Side-chain substitutions in a minibinder against cytosolic iron-sulfur assembly component 2A

The target was the metazoan cytosolic iron-sulfur assembly component 2A.

Target sequence: MERVSGLLSRTLNRVLWLSGLFERGAARQPRIMEEKALEVYDLIRTIRDPEKPNTLEELEVVSESCVEVQEINEEDYLVIIRFTPTVPHCSLATLIGLCLRVKLQRCLPFKHKLEIYISEGTHSTEEDINKQINDKERVAAAMENPNLREIVEQCVLEPD

Starting binder sequence: GDEESDDEEEERERRRKREEEVFEFLMDLAKDFKKAIAGRKGDSSPYAARILKAFEAFAEDMEEQYERRKEELEQ

Backbone model:
């Protein structure tokens, strides 16, 4: 019974695996990344701009297309965010980057590495800002300032 | 021995340079916040009041730190 039944079961499983289940697994991986990207977006869209009484979504600083999630290793993900600051000031754009980093470090339920870029399309100034935003040691040292921490906290608090 | 001493000194110099870069960044932020404070009036929401107060505290703190560094260099 088991020898014959086991052989038929293995043959059926192999056919299903080759024709459908393996394909389902591959198709699910891109959908899983899409779902994670939406989860990231849901967290950052409600961050408040430090200068304006609006959220980053309302100001079009971020949009759903700004977030990409890639798998680095099993259950370890790379989150890439490209945002468009409302003002040309280098330091205020960096502050938005700090808010993104703090919100995701606090609230995102999966292990991740985070890269944050400005998508204005200019060359030299954009590169310097992106370098500052992605310098984790500079970010951590800057966040030791209690007054800066308070500013970031006000921006990342949920509005209601 | 000598390897650890060289590595420790190099690491201390990197940390000192990073601290200087962070200070310069915070000073640039304080300058931008002064502009934001100057342009922000009439916004009376509780959020606006809290963030403006935080901007002011930050800018004052950074100006005080700058003056202390300037005095130390003159000594």
């Amino acid at each position: 019974m088991e020898r014959v039944s086991g052989l038929l079961s293995r043959t059926l499983n192999r056919v299903l695996w080759l024709s459908g289940l393996f394909e389902r697994g591959a198709a699910r991986q891109p959908r899983i990344m899409e779902e994670k990207a939406l989860e990231v977006y849901d967290l950052i869209r409600t961050i408040r701009d430090p200068e304006k009484p609006n959220t980053l979504e309302e100001l079009e600083v971020v949009s759903e297309s700004c977030v990409e999630v890639q798998e680095i290793n099993e259950e370890d993900y790379l989150v890439i965010i490209r945002f468009t600051p409302t003002v040309p000031h280098c330091s205020l754009a960096t502050l938005i980057g700090l808010c993104l980093r703090v919100k995701l470090q606090r609230c995102l339920p999966f292990k991740h590495k985070l890269e944050i870029y400005i998508s204005e399309g200019t060359h030299s100034t954009e590169e310097d800002i992106n370098k500052q935003i992605n310098d984790k040691e500079r970010v951590a040292a800057a966040m030791e300032n209690p007054n800066l921490r308070e500013i970031v906290e006000q921006c990342v608090l949920e509005p209601d | 021995g000598d390897e650890e001493s060289d590595d420790e000194e190099e690491e201390r110099e990197r940390r000192r340079k990073r601290e200087e870069e962070v200070f310069e960044f915070l000073m640039d932020l304080a300058k931008d916040f002064k502009k934001a404070i100057a342009g922000r009036k009439g916004d009376s929401s509780p959020y606006a009041a809290r963030i403006l107060k935080a901007f002011e505290a930050f800018a004052e703190d950074m100006e005080e730190q700058y003056e202390r560094r300037k005095e130390e260099l003159e000594q």

All structures and binding outcomes here were computed, and none was confirmed by experiment.

The first step changed the binder from E to Q at position 21, in helix 1, and R to I at position 50, in helix 2. E21 had grazed target R138, while R50 had packed against and hydrogen-bonded to target Q154. The pair yielded a looser predicted binder, and the starting design remained the parent. Q21 made no lasting contact, and I50 still lay against Q154 but could not hydrogen-bond through its side chain. Either loss may have mattered.

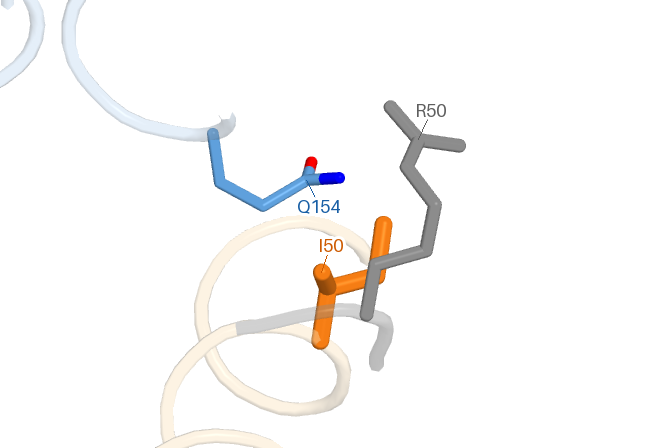
R to I at binder position 50 beside target Q154, with the old side chain gray, the new one orange and the target's residues blue. Dashes in these pictures mark polar contacts in a single prediction; the discussion ignores those that don't recur across predictions.

The second step made R to K at loop position 40 and I to V at position 51 in helix 2. R40 had hydrogen-bonded to the backbone of target E51, and I51 had packed on target I151. Introducing these substitutions lowered predicted binding, and they were dropped. K40 only brushed target E51 and K52, and V51 only brushed target P50 and Q154. Both side chains kept their chemical class but were shorter, which suggested a loss of reach.

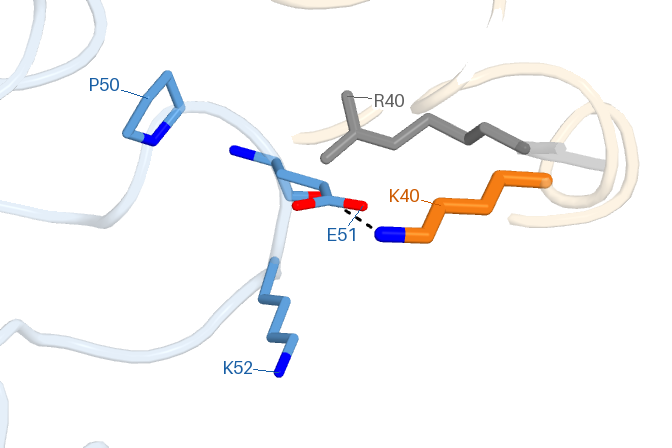
R to K at binder position 40, with target P50, E51 and K52.

The third step was L to V at position 29, where the helix 1 leucine had rested on target S91 and L95. The predicted effect on affinity was detrimental, so the parent stayed. V29 had no steady contact with the target. Valine is a carbon shorter and branches close to the backbone, so it probably could not span the gap.

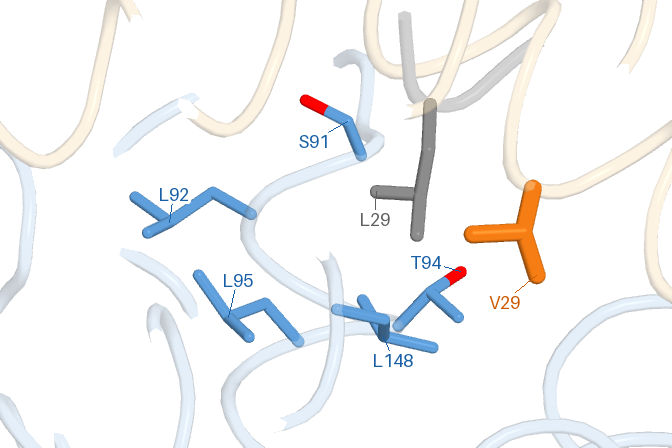
L to V at binder position 29, with target S91, L92, T94, L95 and L148.

The fourth step made D to S at position 61 and M to F at position 62, both in helix 2. D61 had hydrogen-bonded to target N145, which M62 touched lightly. The result was a much looser predicted binder, and it was discarded. No reliable bound arrangement emerged, so contacts could not distinguish the loss of the carboxylate from the addition of a bulky ring.

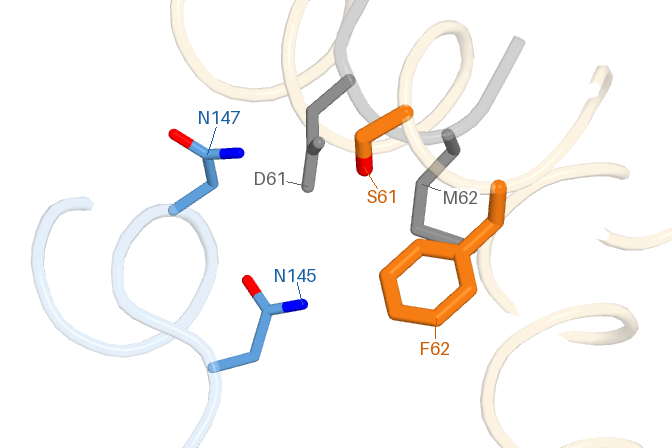
D to S at binder position 61 and M to F at position 62, with target N145 and N147.

The fifth step was Y to W at position 47 in helix 2. The tyrosine had packed on target R48 and Q154 and hydrogen-bonded to the backbone of target D49. Introducing tryptophan raised predicted binding, and this design became the parent. W47 kept both packing partners, reached target C155 and hydrogen-bonded to the backbone of Q154. The larger indole probably covered more of this surface while still offering a hydrogen-bond donor.

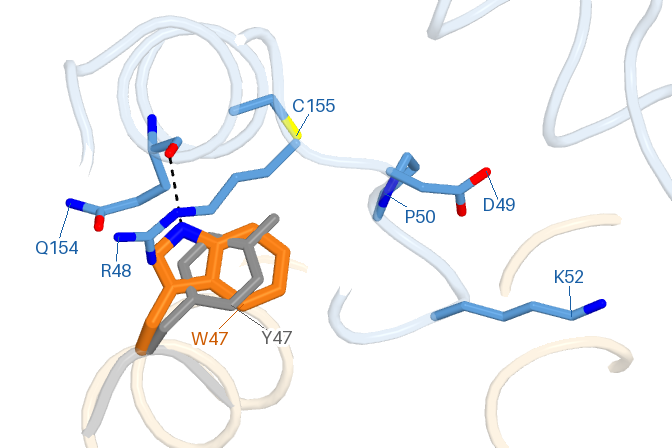
Y to W at binder position 47, with target R48, D49, P50, K52, Q154 and C155.

The sixth step made E to K at position 21 and D to E at position 32 in helix 1, with A to L at position 54 in helix 2. In this parent, E21 had formed a salt bridge with target R138, D32 had hydrogen-bonded to the backbone of target S91, and A54 had barely reached target E150 and I151. The predicted effect on affinity was beneficial, and all three were carried forward. L54 packed on E150 and I151, and E32 lay against S91 without the hydrogen bond. K21 packed on R138 despite their like charges, and binder R18 lost its salt bridge to target E137. Fuller packing at position 54 may have outweighed these costs, although its contribution was not isolated.

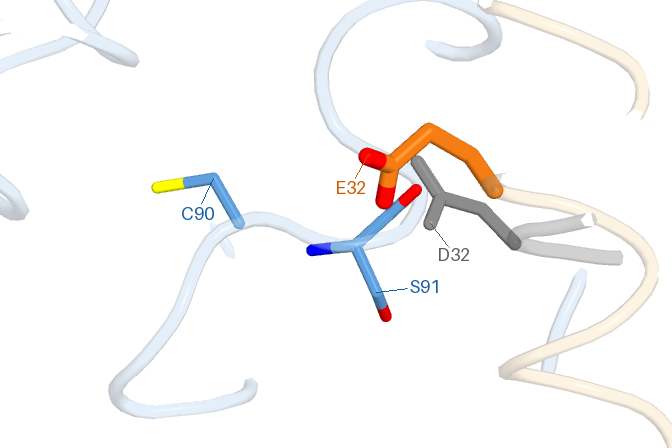
D to E at binder position 32, with target C90 and S91.

The seventh step made F to M at position 25, L to M at position 26 and A to L at position 57. In helix 1, F25 had packed on target T94, L98, Q132, R138 and A142, and L26 on A142. In helix 2, A57 had grazed target N147. The combination yielded a looser predicted binder and was set aside. M26 extended to target N145 and L148, but M25 retained only T94 and Q132, and L57 gained nothing. The flexible methionine may have filled the site at position 25 less well than the ring.

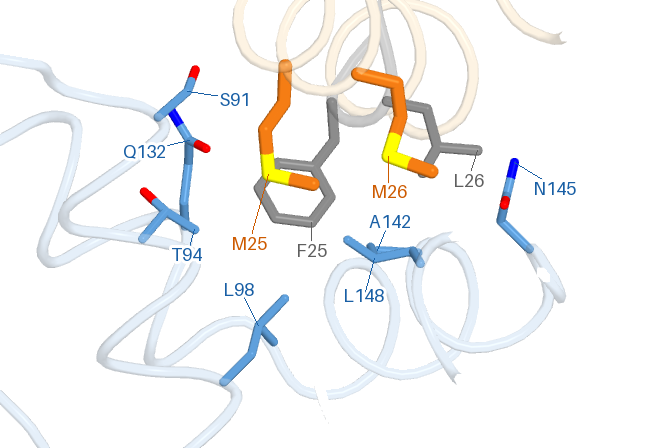
F to M at binder position 25 and L to M at position 26, with target T94, L98, Q132, A142, N145 and L148.

The eighth step made A to Q at position 48 and D to E at position 61, both in helix 2. A48 had been at the fringe of target E51, and D61 now only skimmed target N145 and N147. Introducing the pair raised predicted binding, giving a new parent. Q48 hydrogen-bonded to the backbone of target P50 and packed on target P53, while E61 hydrogen-bonded to both asparagines. Longer polar side chains apparently reached partners at either end of the helix, though the credit could not be divided.

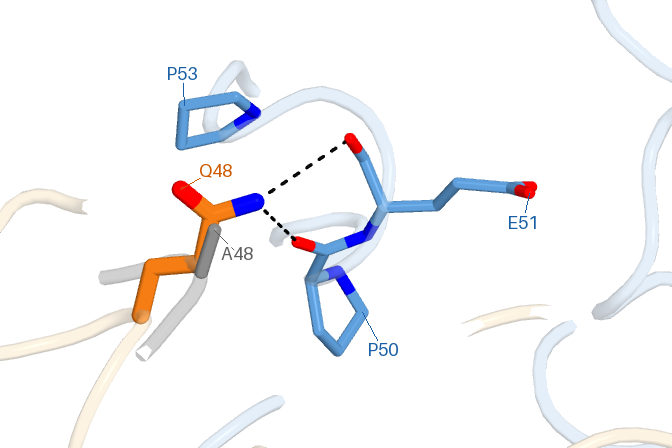
A to Q at binder position 48, with target P50, E51 and P53.

The ninth step made E to D at position 24 in helix 1, with S to T at position 44 and S to D at position 45 in the loop. E24 had lightly touched target Q132, and neither serine had a steady partner. No effect on affinity was predicted, and the parent was kept. D24 still grazed Q132, T44 stayed clear, and D45 only brushed target R48 and P53. These positions were probably too peripheral to matter much.

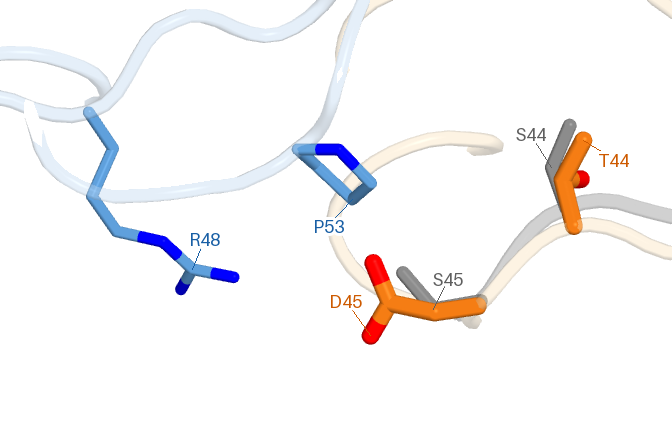
S to D at binder position 45 and S to T at position 44, with target R48 and P53.

The tenth step made L to R at position 26, L to Y at position 29 and E to R at position 32, all in helix 1. L26 had packed on target A142, and L29 on target T94, L95 and L148. E32 had hydrogen-bonded to the side chain of T94 and the backbone of T94 and L95. The substitutions yielded a far looser predicted binder and were rejected. The complex could not be modelled with confidence. Crowding, a charge in a nonpolar site and loss of the glutamate's hydrogen bonds were all plausible causes.

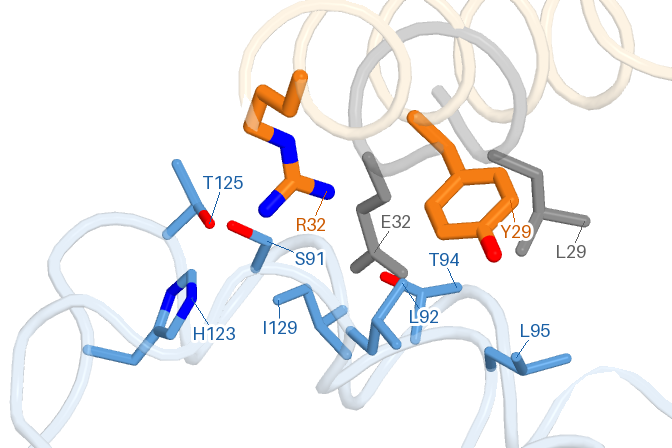
E to R at binder position 32 and L to Y at position 29, laid onto the parent's pose near target S91, L92, T94 and L95.

The eleventh step made R to K at position 18, V to S at position 22 and K to Y at position 35, along helix 1. V22 had packed on target R138 and A141, while R18 and K35 had merely grazed target E137 and S91, respectively. Introducing these lowered predicted binding, and the parent stood. S22 kept only A141, and K18 and Y35 remained marginal. Replacing a nonpolar packing residue with a small polar one was the likeliest cost.

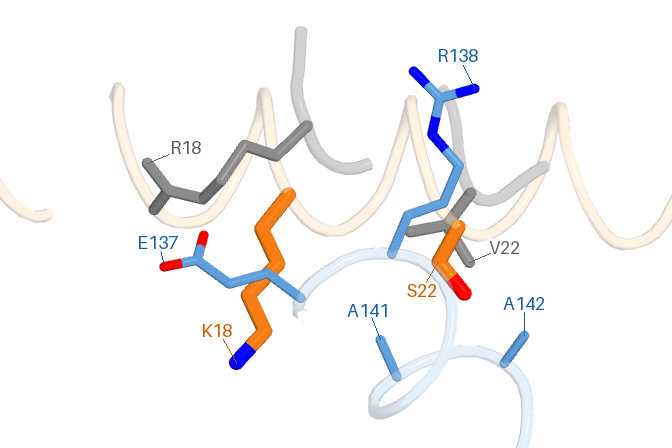
V to S at binder position 22 and R to K at position 18, with target E137, R138, A141 and A142.

The twelfth step was F to L at position 25, whose ring had lain among target T94, Q132, R138, V139 and A142. No appreciable effect on affinity was expected, and phenylalanine was retained. L25 kept all these partners except T94, and binder L29 picked up target L98. The site appeared to need hydrophobic bulk more than aromaticity.

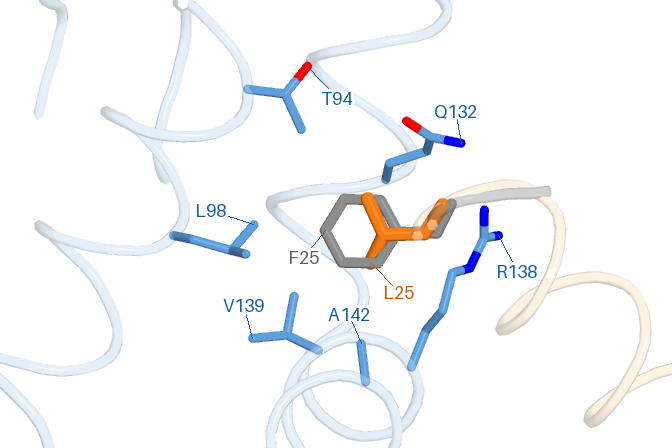
F to L at binder position 25, with target T94, L98, Q132, R138, V139 and A142.

The thirteenth step made F to G at position 33 in helix 1 and I to M at position 51 in helix 2. F33 had packed on target L92, L95, L148 and I151, and I51 on target P50 and Q154. The pair yielded a binder predicted to be about equivalent to the parent, which was kept. G33 barely met target S91 and L92, and M51 held only P50. Despite small gains elsewhere, the contacts did not explain why losing the ring cost so little.

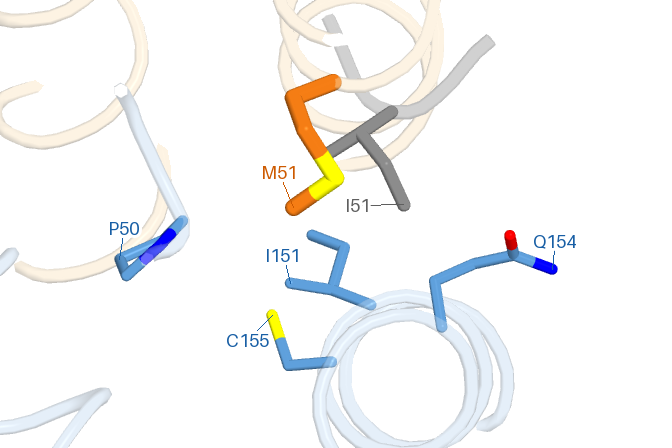
I to M at binder position 51, with target P50, I151, Q154 and C155.

The fourteenth step made K to Q at position 21, Q to I at position 48 and I to H at position 51. K21 had lain against target R138, Q48 had hydrogen-bonded to the backbone of target P50, and I51 had packed on P50 and target Q154. Introducing them sharply lowered predicted binding, and none was kept. I48 packed on target E51 without a hydrogen bond, while Q21 and H51 made only glancing contacts. Losing both the bond and the nonpolar packing at P50 probably loosened that end of helix 2.

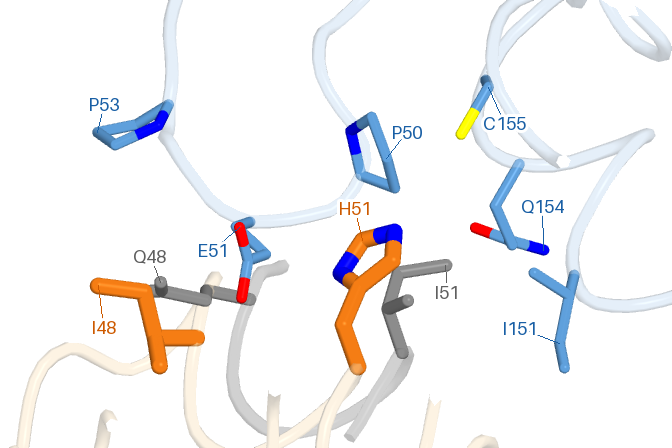
I to H at binder position 51 and Q to I at position 48, with target P50, E51, P53, Q154 and C155.

The fifteenth step made K to A at position 21, F to Y at position 33 and R to M at position 50. K21 had packed on target R138, F33 had sat in the hydrophobic patch around target L95, and R50 had formed a salt bridge with target E150. The predicted effect on affinity was strongly detrimental, leaving the parent unchanged. A21 and Y33 only grazed R138 and target L92, respectively, and M50 traded the salt bridge for packing on target Q154. Since glycine had been tolerated at position 33, any cost there more likely came from accommodating a hydroxyl than from lost packing.

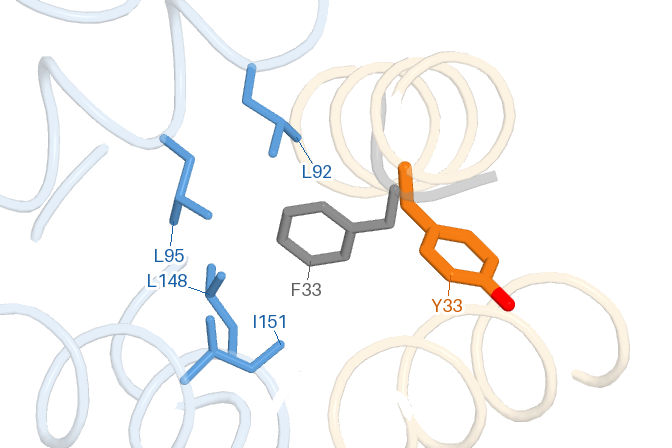
F to Y at binder position 33, with target L92, L95, L148 and I151.

The sixteenth step made E to Q at position 24, L to K at position 26 and L to V at position 54. E24 had grazed target Q132, L26 had packed on target A142, and L54 on target E150 and I151. These yielded a much looser predicted binder and were dropped. Each new residue kept its partners, and V54 added target N147, but binder Q48 and I51 lost their hold on target P50. The local contacts did not explain so large a fall, although a charge beside A142 may have been unfavorable.

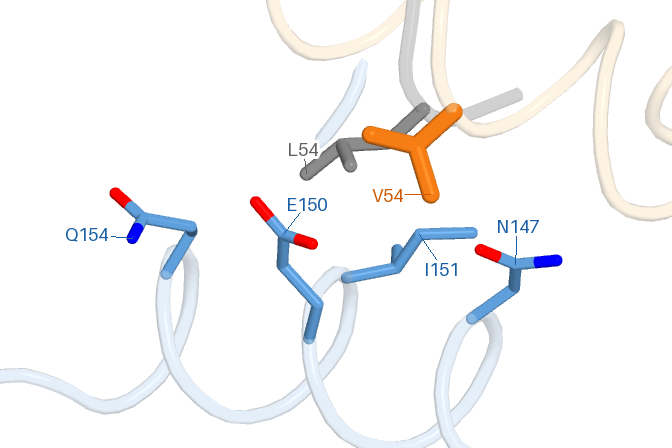
L to V at binder position 54, with target N147, E150, I151 and Q154.

The seventeenth step was G to R at position 39, at the end of helix 1, where glycine had made no steady contact. Introducing arginine left predicted binding intact, and it was not adopted. R39 formed a salt bridge with target E51. Such a pair at the rim of an interface may gain little over contact with water.

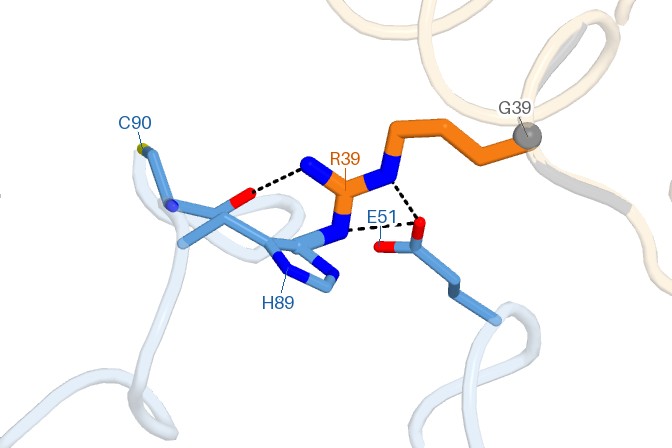
G to R at binder position 39, with target E51, H89 and C90.

The eighteenth step made L to I at positions 26 and 29, and R to K at position 50. L26 had packed on target A142, L29 on target T94, L95 and L148, and R50 had paired with target E150. The predicted effect on affinity was detrimental, and the parent was retained. I26 kept its contact, but I29 lost L95, and K50 packed on target Q154 without the salt bridge. As with valine, branching near the backbone may have suited position 29 poorly.

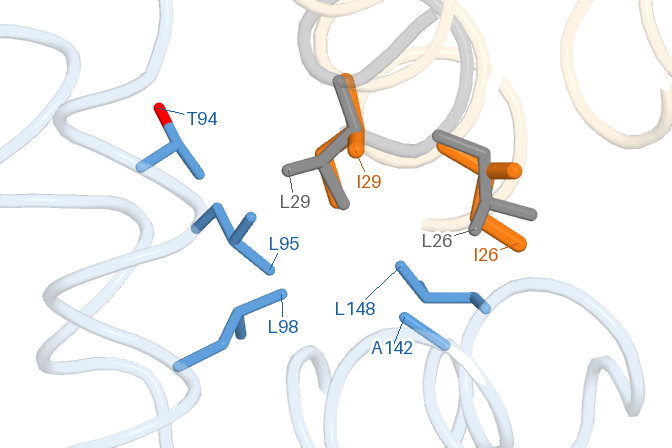
L to I at binder positions 29 and 26, with target T94, L95, L98, A142 and L148.

The best design was the one from the eighth step, carrying K21, E32, W47, Q48, L54 and E61. It was predicted to bind far better than the start, with a confidently modelled interface.

Final binder sequence: GDEESDDEEEERERRRKREEKVFEFLMDLAKEFKKAIAGRKGDSSPWQARILKLFEAFAEEMEEQYERRKEELEQ

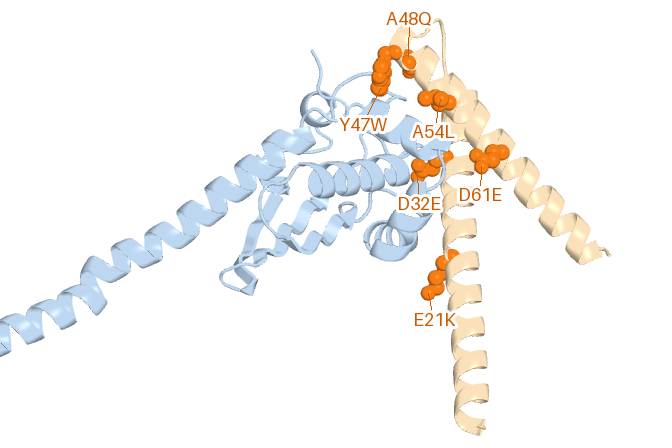
The whole final complex, with the target pale blue, the binder pale orange and the side chains that differ from the start as orange spheres.

Overall, the predictions favored a nonpolar center bordered by long polar side chains. On binder helix 1, they favored leucine at position 29 against target T94, L95 and L148, phenylalanine or leucine at 25 near target V139 and A142, and nonpolar residues at 22 and 26. On helix 2, they favored tryptophan at 47, modelled finally against target R48 and P50, and isoleucine or possibly methionine at 51. Binder L54, F55 and F58 covered the surface around target I151 and L148, though the two phenylalanines were never varied.

The favored polar residues were binder E32 at target T94 and L95, Q48 at the backbone of target P50, R50 at target E150, and E61 at target N145 and N147, all judged only in combined substitutions. The predictions argued against valine at position 29 and, less directly, against isoleucine or tyrosine there, positive charge at 26, tyrosine at 33, histidine at 51 and removal of the hydrogen-bonding groups at 48, 50 and 61. The substitutions tried at the rim, at positions 39, 44 and 45, offered no predicted gain.